Researcher: The starting design is an antibody Fv against a DUF3299 domain-containing protein from Bowmanella.

Target: MADDFRTIEWEALLPEQDQKAFDEAPPINHSDDPFAVPQADQQEADSIQQQIDEIKRQRLNAALVSTRIRSEFDKQSLRLAGFVVPLEYHADNSVQSAFLVPYFGACIHMPPPPPNQIIYLQFPPGYKVNDIYQAYWLSGILSTQLTENEVATAAYSMQVQALSPYDQ

Starting design: VH: QVQLVQSGAEVKKPGASVKVSCKASGYTSLIYNIHWVRQAPGQGLEWMGYIFMLFSITKYAQNFQDRVTMTRDTSISTAYMELSRLRSDDTAVYYCARQSLLKPPIGLDYWGQGTTVTVSS VL: DIVMSQSPSSLSASVGDRVTITCKSSQSLLFEKKGQNLLAWYQQKPGKSPKLLIYWEDKRASGVPDRFSGSGSGTDFTLTISSLQPEDFATYYCQQSYDGYTFGQGTKLEIK

This is the structural model for those sequences.
Amino acid sequence: MADDFRTIEWEALLPEQDQKAFDEAPPINHSDDPFAVPQADQQEADSIQQQIDEIKRQRLNAALVSTRIRSEFDKQSLRLAGFVVPLEYHADNSVQSAFLVPYFGACIHMPPPPPNQIIYLQFPPGYKVNDIYQAYWLSGILSTQLTENEVATAAYSMQVQALSPYDQ
Amino acid sequence: QVQLVQSGAEVKKPGASVKVSCKASGYTSLIYNIHWVRQAPGQGLEWMGYIFMLFSITKYAQNFQDRVTMTRDTSISTAYMELSRLRSDDTAVYYCARQSLLKPPIGLDYWGQGTTVTVSS
Amino acid sequence: DIVMSQSPSSLSASVGDRVTITCKSSQSLLFEKKGQNLLAWYQQKPGKSPKLLIYWEDKRASGVPDRFSGSGSGTDFTLTISSLQPEDFATYYCQQSYDGYTFGQGTKLEIK
Repeated sequence: MADDFRTIEWEALLPEQDQKAFDEAPPINHSDDPFAVPQADQQEADSIQQQIDEIKRQRLNAALVSTRIRSEFDKQSLRLAGFVVPLEYHADNSVQSAFLVPYFGACIHMPPPPPNQIIYLQFPPGYKVNDIYQAYWLSGILSTQLTENEVATAAYSMQVQALSPYDQ
Repeated sequence: QVQLVQSGAEVKKPGASVKVSCKASGYTSLIYNIHWVRQAPGQGLEWMGYIFMLFSITKYAQNFQDRVTMTRDTSISTAYMELSRLRSDDTAVYYCARQSLLKPPIGLDYWGQGTTVTVSS
Repeated sequence: DIVMSQSPSSLSASVGDRVTITCKSSQSLLFEKKGQNLLAWYQQKPGKSPKLLIYWEDKRASGVPDRFSGSGSGTDFTLTISSLQPEDFATYYCQQSYDGYTFGQGTKLEIK
């Protein structure tokens, strides 16, 4: 049946270690009142908190480049929405390969997604992507095969079976 | 349907801090920003900053950068804005608003009901 | 920061009128890769949260009536209401999203 694709969200592809790193990321900016408590006790507390924050920042930074995958998604019929960044084209100018990413375009200040939030797409002939700033539903068979090239690293791959504009 | 529900009104003295919460429902993805926008009595809208819910990445407006902290707890789909060293001109209604990063419209399409913060001596 | 200036600060009009509100940015809002100006318009009624009307200069948000339209170029933008209805009396704000998310100071549209 052509309609057997399970819809997932991008965060479902994050392993627990990476999700925990994002959940525990520290606030970066402010202390409240430096004069509210005795200065020696406050300085010691601030130093301990600074060490904890540095460990959490290191975990955050590792998660932002992580290639860790969730193996239960291998060979699954799935669909998810994202932006299609074409890489190669068939002779008929339809898309042959691309990356699927969760955010792109008008949000020019967002960091690149980590590799386990990028999917390498392989298309049969006949699919066109007319606007890389339009989101699309991508449906197909997901695998945990890593793809690395000069553009990016994707920790997942998909054999594409359907493409439609994201209108929902 | 998407809903943003904010915490209740606060009365604070100058020098204190306030922390306002914004709980999202009806949307399961974390691929969105929560913006904070305030409005002083009789005044216009003032953008304060945003947090990206998935990675906890923030951007603050220059005027607030040394006093504002934005955080979130993904387990309860809640964003927080904390403003420190309050002064009387921080008296305002504080709104949270969603920016989806996938679908049009690409703007602040859902808003919380607002939280009144009053700073008086 | 990008400064957004709206004019007029207020205006009075009657039901059925065509009204225009302008917004000027201190620098271009054109996102050249997509050819879109990163400018939005919001409507706010007293005691209510703002409502998105227009994004990317001229795209209507879902459920916004056809009488609202946006236009402009680079630094100069216009919101037009082609036939004013009773429910359109509100304050209107423009917002840039090119660098930060700054609002104009607002335009109050009052019933005459």

How does it sit?

Modeller: Numbering each chain sequentially, VH Phe52, Phe55 and Ile57 in CDR-H2 cover target Phe22, Tyr103, Met110, Pro111 and Pro114. CDR-H3 reaches target Cys107 and Tyr166, while CDR-L1 rests against target Tyr133. All structures and outcomes here are computed predictions, plausible but unverified by measurement.

Researcher: VH Ile57 contacts target Pro111; VH Ser100 has no stable target partner. If we make VH I57Y/S100D, do we lose affinity?

Modeller: No, we gain predicted affinity, making this the incumbent, the design we build on. Tyr57 spans target Met110 and Pro111, while Asp100 stays unengaged. The ring may cover this hydrophobic patch better, but either mutation could be responsible.

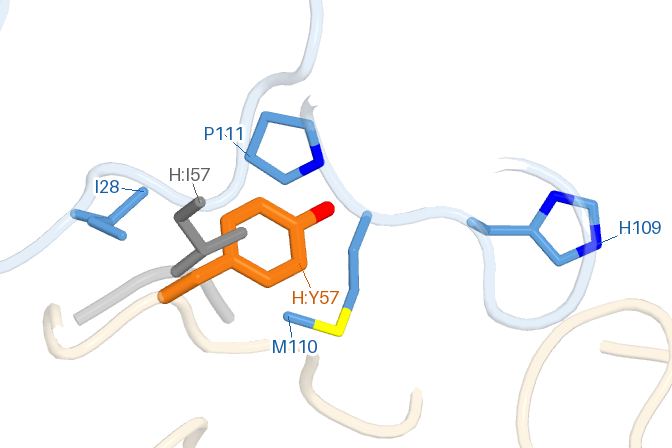
VH I57Y, old side chain gray and new orange, with target Met110 and Pro111 in blue. Throughout, dashed lines are the polar contacts of just the one model drawn; the text counts only contacts that most of the models share.

Researcher: VH Leu101 touches target Tyr103, Ile108 and Met110; VL Tyr98's backbone hydrogen-bonds to target His109. Give me a call on VH L101F/VL Y98N: keep, cut, or indifferent?

Modeller: Indifferent; predicted binding is flat, so the incumbent stays. Phe101 retains target Tyr103 and Ile108, and Asn98 preserves the bond, presumably because it needs only backbone.

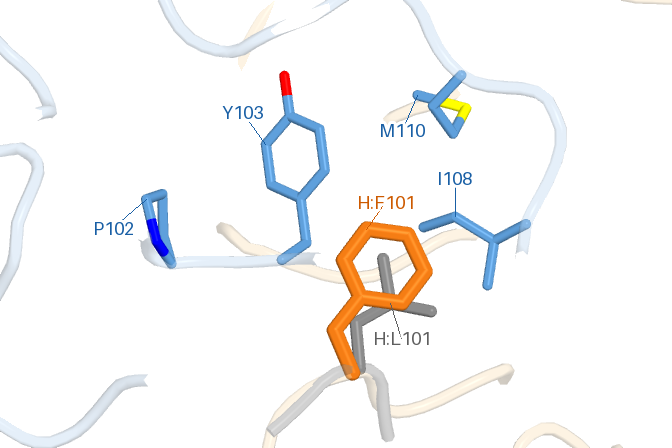
VH L101F with target Tyr103, Ile108 and Met110.

Researcher: VH Leu102 lies against target Ala81 and Tyr166. How does binding shift, if at all, with VH L102V?

Modeller: Predicted binding doesn't shift. The shorter valine retains only target Tyr166, suggesting Ala81 contributes little.

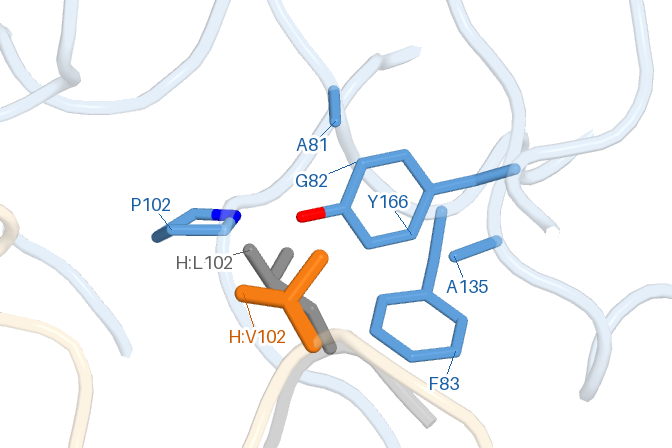
VH L102V with target Ala81 and Tyr166.

Researcher: VH Phe52 meets target Tyr103 and Met110. If we make VH F52W, do we lose affinity?

Modeller: Yes, predicted affinity falls. Tryptophan keeps both partners and adds target Pro111, so contacts don't explain the loss. Its larger ring may fit less comfortably.

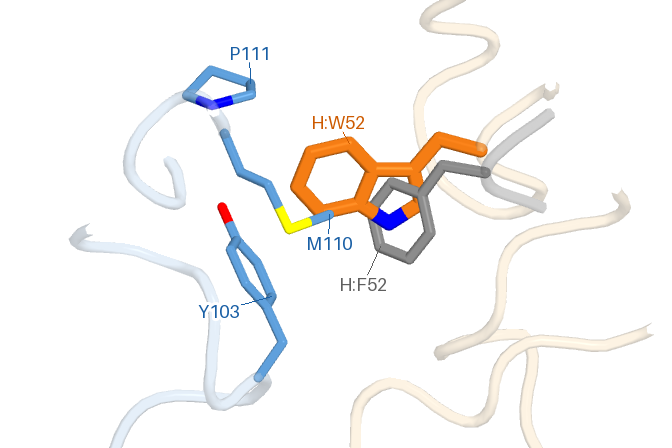
VH F52W with target Tyr103, Met110 and Pro111.

Researcher: VL Lys33 grazes target Tyr133. Your call on VL K33E: keep, cut, or indifferent?

Modeller: Keep; modelled binding improves, giving a new incumbent. Glu33 settles against target Tyr133, while VH Ser56 and Thr58 form backbone-to-backbone hydrogen bonds with target Ile28. The benefit may therefore be partly indirect.

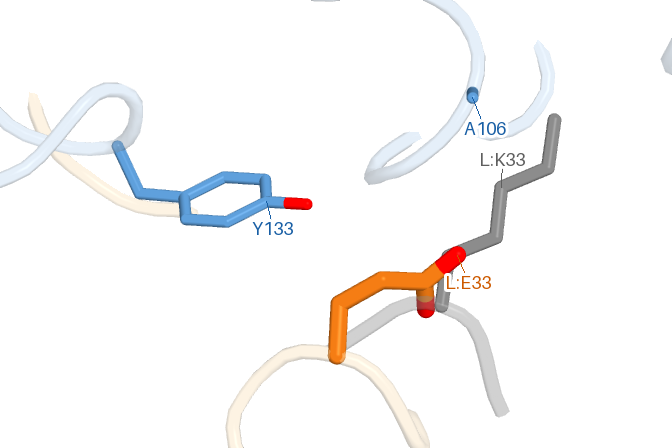
VL K33E with target Ala106 and Tyr133.

Researcher: VH Phe55 touches target Phe22, Ile28, Leu64 and Pro111; VH Pro104 skims target Tyr133. Can you tell me how binding shifts with VH F55Y/P104F?

Modeller: It shifts upward in the prediction, and this becomes the incumbent. The binder repositions, giving up the bonds to target Ile28. Tyr55 contacts target Phe22, Tyr103, Pro113 and Pro114 and hydrogen-bonds to Gln117. VH Phe104 nestles among target Phe83, Phe104, Cys107 and Tyr133. Covering that aromatic patch plausibly helps, though neither mutation is isolated.

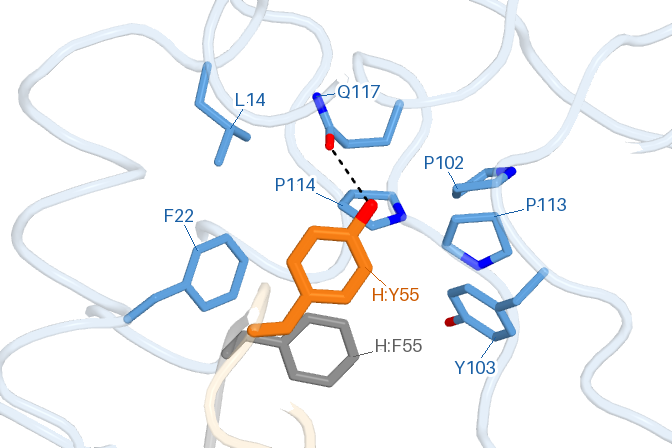
VH F55Y with target Phe22, Tyr103, Pro114 and Gln117.

Researcher: VH Thr28 brushes target Glu9; VH Leu101 contacts target Tyr103, Ile108 and Met110. If we make VH T28R/L101Y, do we lose affinity?

Modeller: Yes, computed affinity falls. Arg28 only skims target Thr7 and Glu9, and Tyr101 loses target Tyr103. Since phenylalanine is tolerated here, the hydroxyl may suit this nonpolar patch poorly, but arginine could share the blame.

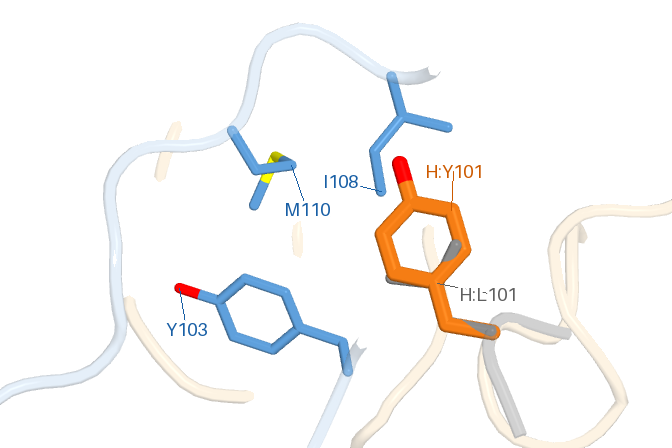
VH L101Y with target Tyr103, Ile108 and Met110.

Researcher: VH Tyr57 now touches target Leu64, Met110 and Pro111 and hydrogen-bonds to Pro112's backbone; VL Leu38 grazes target Cys107. Keep, cut, or indifferent on VH Y57I/VL L38F?

Modeller: Indifferent; expected binding is flat. Ile57 retains target Leu64 and Pro111, and Phe38 lightly brushes target Cys107 and Ile108. Tyrosine's hydrogen bond seems dispensable in this setting.

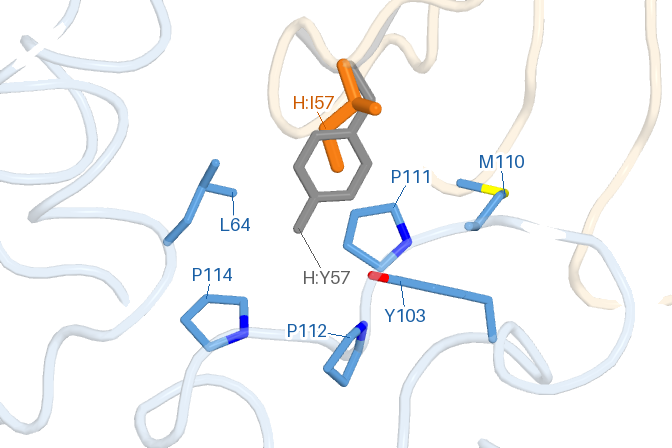
VH Y57I with target Leu64, Met110, Pro111 and Pro112.

Researcher: VH Ser29 just reaches target Glu9; VH Tyr55 sits among target Phe22, Tyr103, Pro113, Pro114 and Gln117. How does binding shift with VH S29N/Y55V?

Modeller: No shift is predicted. Asn29 rests against target Glu9, and Val55 contacts target Phe22, Leu64 and Pro114 without the Gln117 bond. A smaller hydrophobic residue may suffice, unless Asn29 is compensating.

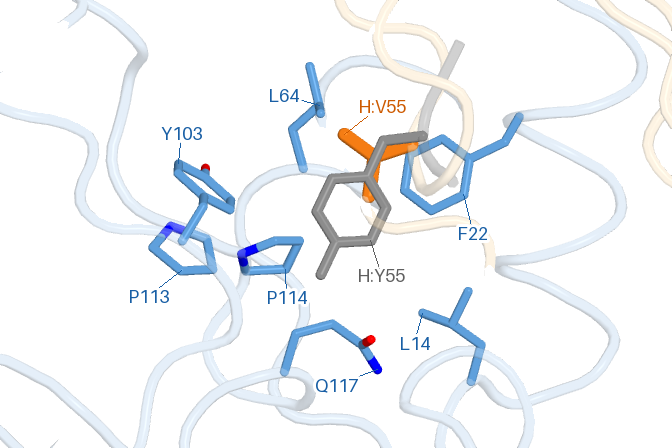
VH Y55V with target Phe22, Leu64, Pro114 and Gln117.

Researcher: VH Leu54 leans on target Glu11; VL Tyr98's backbone bonds to target His109. If we make VH L54K/VL Y98T, do we lose affinity?

Modeller: Yes, predicted affinity drops. The binder moves: Lys54 contacts target Phe22 and hydrogen-bonds to Gln19, while VH Tyr55 loses target Gln117. Thr98 keeps its backbone bond, so lysine seems the likelier cause, though it isn't isolated.

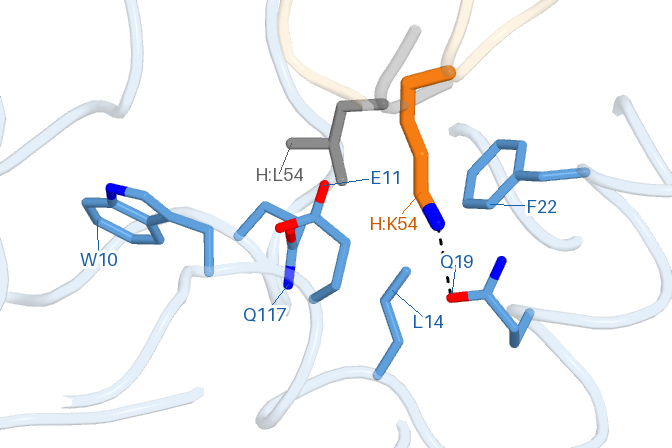
VH L54K with target Glu11, Gln19 and Phe22.

Researcher: VH Phe104 contacts target Phe83, Phe104, Cys107 and Tyr133; VL Tyr98 still bonds to target His109. Your call on VH F104M/VL Y98S?

Modeller: Indifferent; modelled binding is flat. Methionine keeps those partners except target Cys107, and serine preserves the backbone bond. Neither position appears to need a ring.

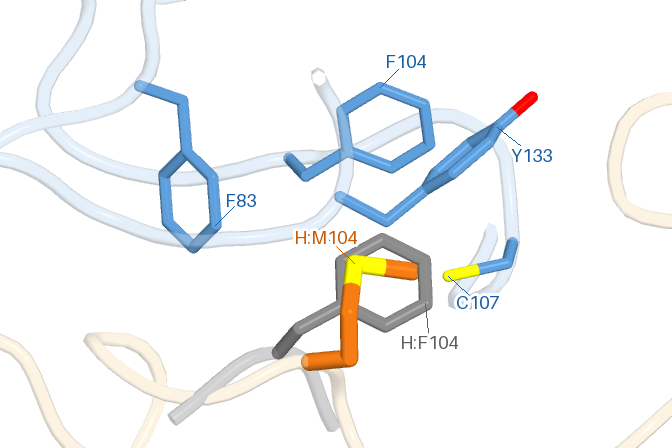
VH F104M with target Phe83, Phe104, Cys107 and Tyr133.

Researcher: VH Pro105 rests on target Cys107 and Ile108; VL Leu38 skims that cysteine. Does binding shift with VH P105T/VL L38F?

Modeller: It doesn't in the prediction. Thr105 makes no lasting target contact, while Phe38 closes on target Cys107. The changes may offset each other, or both may matter little.

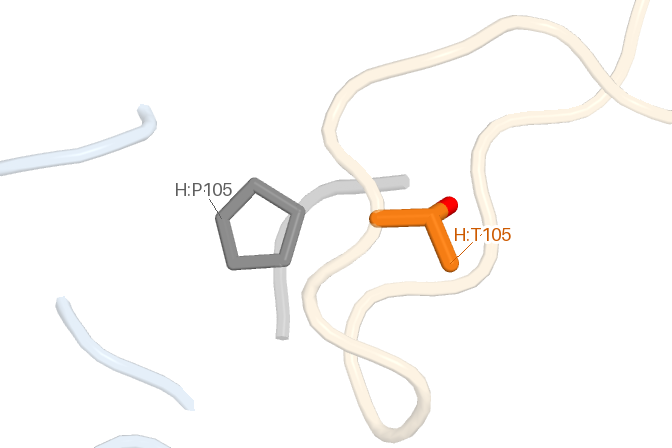
VH P105T, with the old binder overlaid on the new pose and no target residue near enough to draw.

Researcher: VH Phe104 still occupies the patch around target Phe83 and Tyr133. If we make VH F104L alone, do we lose affinity?

Modeller: No, predicted affinity is kept. Leucine reaches the same target residues. Together with methionine, it suggests that hydrophobic bulk matters more than aromaticity.

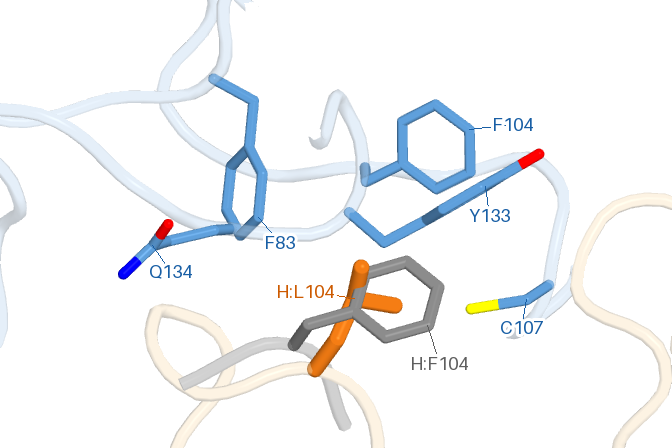
VH F104L with target Phe83, Phe104, Cys107 and Tyr133.

Researcher: VL Glu33 now only grazes target Tyr133. Give me a call on the reversal, VL E33K: keep, cut, or indifferent?

Modeller: Indifferent; computed binding is flat, so glutamate stays. Lysine's contact is equally faint. Glutamate's earlier advantage may depend on the earlier pose.

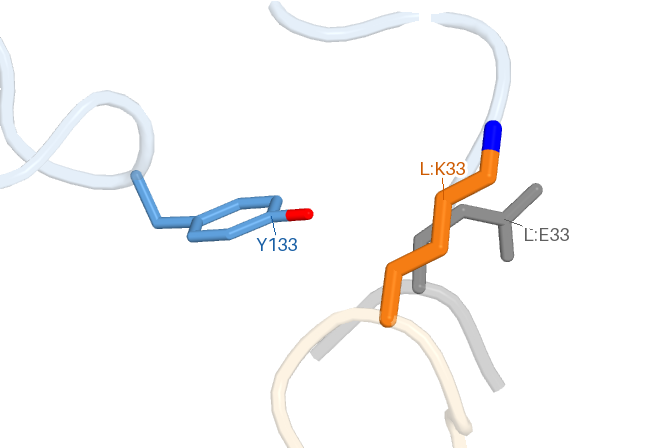
VL E33K with target Tyr133.

Researcher: VH Ser56 hydrogen-bonds to target Phe22's backbone; VL Lys34 touches target Tyr133. How does binding shift, if at all, with VH S56R/VL K34N?

Modeller: Expected binding doesn't shift. Arg56 lies along target Phe22 and Ala25 and bonds to Pro26's backbone; Asn34 retains target Tyr133. One hydrogen bond probably substitutes for another.

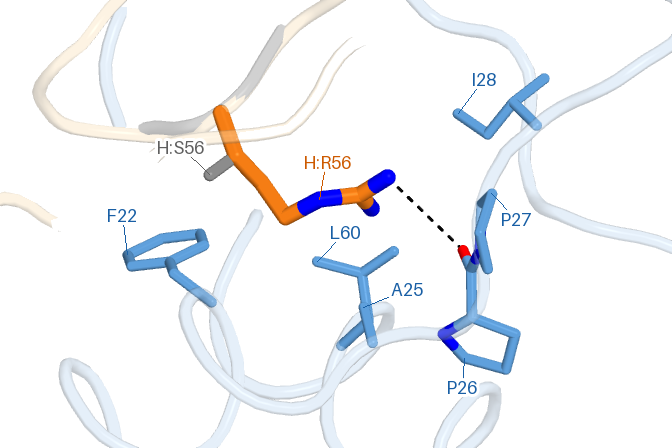
VH S56R with target Phe22, Ala25 and Pro26.

Researcher: VH Tyr57 engages target Leu64, Met110, Pro111 and Pro112; VL Glu33 brushes target Tyr133. If we make VH Y57W/VL E33S, do we lose affinity?

Modeller: No, modelled affinity holds. The pose adjusts, with Trp57 against target Phe22, Ile28, Phe35, Leu64 and Pro111, and Ser33's backbone bonding to target Tyr133. Contacts lost elsewhere, including VH Ser56's bond, may cancel these gains.

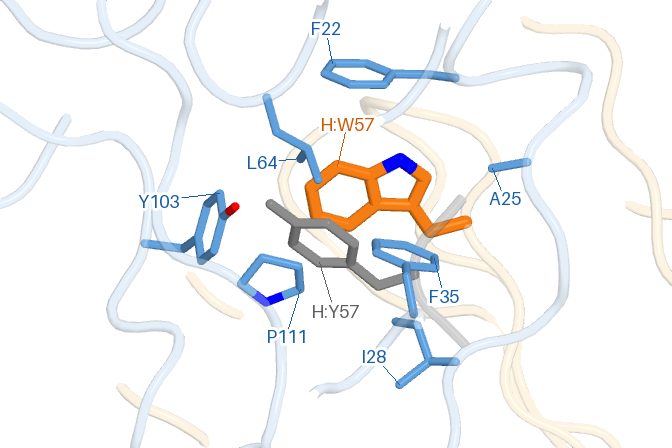
VH Y57W with target Phe22, Ile28, Phe35, Leu64 and Pro111.

Researcher: Which design is best overall?

Modeller: The incumbent, carrying VH F55Y/I57Y/S100D/P104F and VL K33E. It is predicted to bind far better than the start, with a confidently modelled interface.

Final design: VH: QVQLVQSGAEVKKPGASVKVSCKASGYTSLIYNIHWVRQAPGQGLEWMGYIFMLYSYTKYAQNFQDRVTMTRDTSISTAYMELSRLRSDDTAVYYCARQDLLKFPIGLDYWGQGTTVTVSS VL: DIVMSQSPSSLSASVGDRVTITCKSSQSLLFEEKGQNLLAWYQQKPGKSPKLLIYWEDKRASGVPDRFSGSGSGTDFTLTISSLQPEDFATYYCQQSYDGYTFGQGTKLEIK

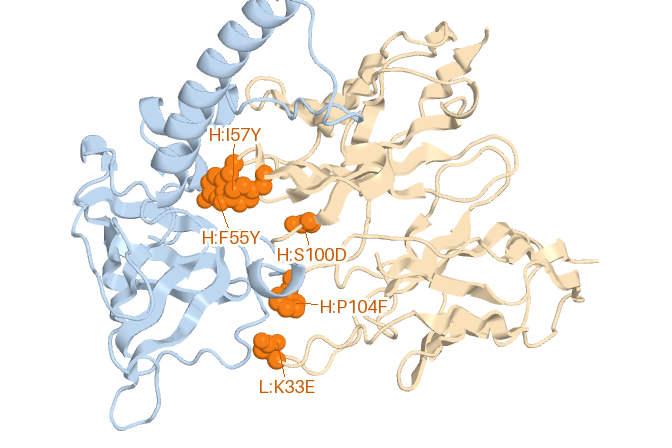
The final complex, target pale blue and binder pale orange, with side chains that differ from the start as orange spheres.

Researcher: What does this target want from a binder?

Modeller: The predictions favor hydrophobic coverage of two patches, mostly by VH. In CDR-H2, Phe52, Tyr55 and Tyr57 cover target Phe22, Tyr103 and the proline-rich stretch from Met110. In paired mutations, VH 55 also accepts valine, and VH 57 isoleucine or tryptophan. In CDR-H3, position 104 suits phenylalanine, leucine or methionine against target Phe83, Phe104 and Tyr133, while VH 101 suits leucine or phenylalanine.

VL looks more permissive: position 98 bonds through its backbone, and position 33 shows no charge preference in the final design. The predictions argue against tryptophan at VH 52 and, less certainly because each comes paired with another mutation, lysine at VH 54 and tyrosine at VH 101.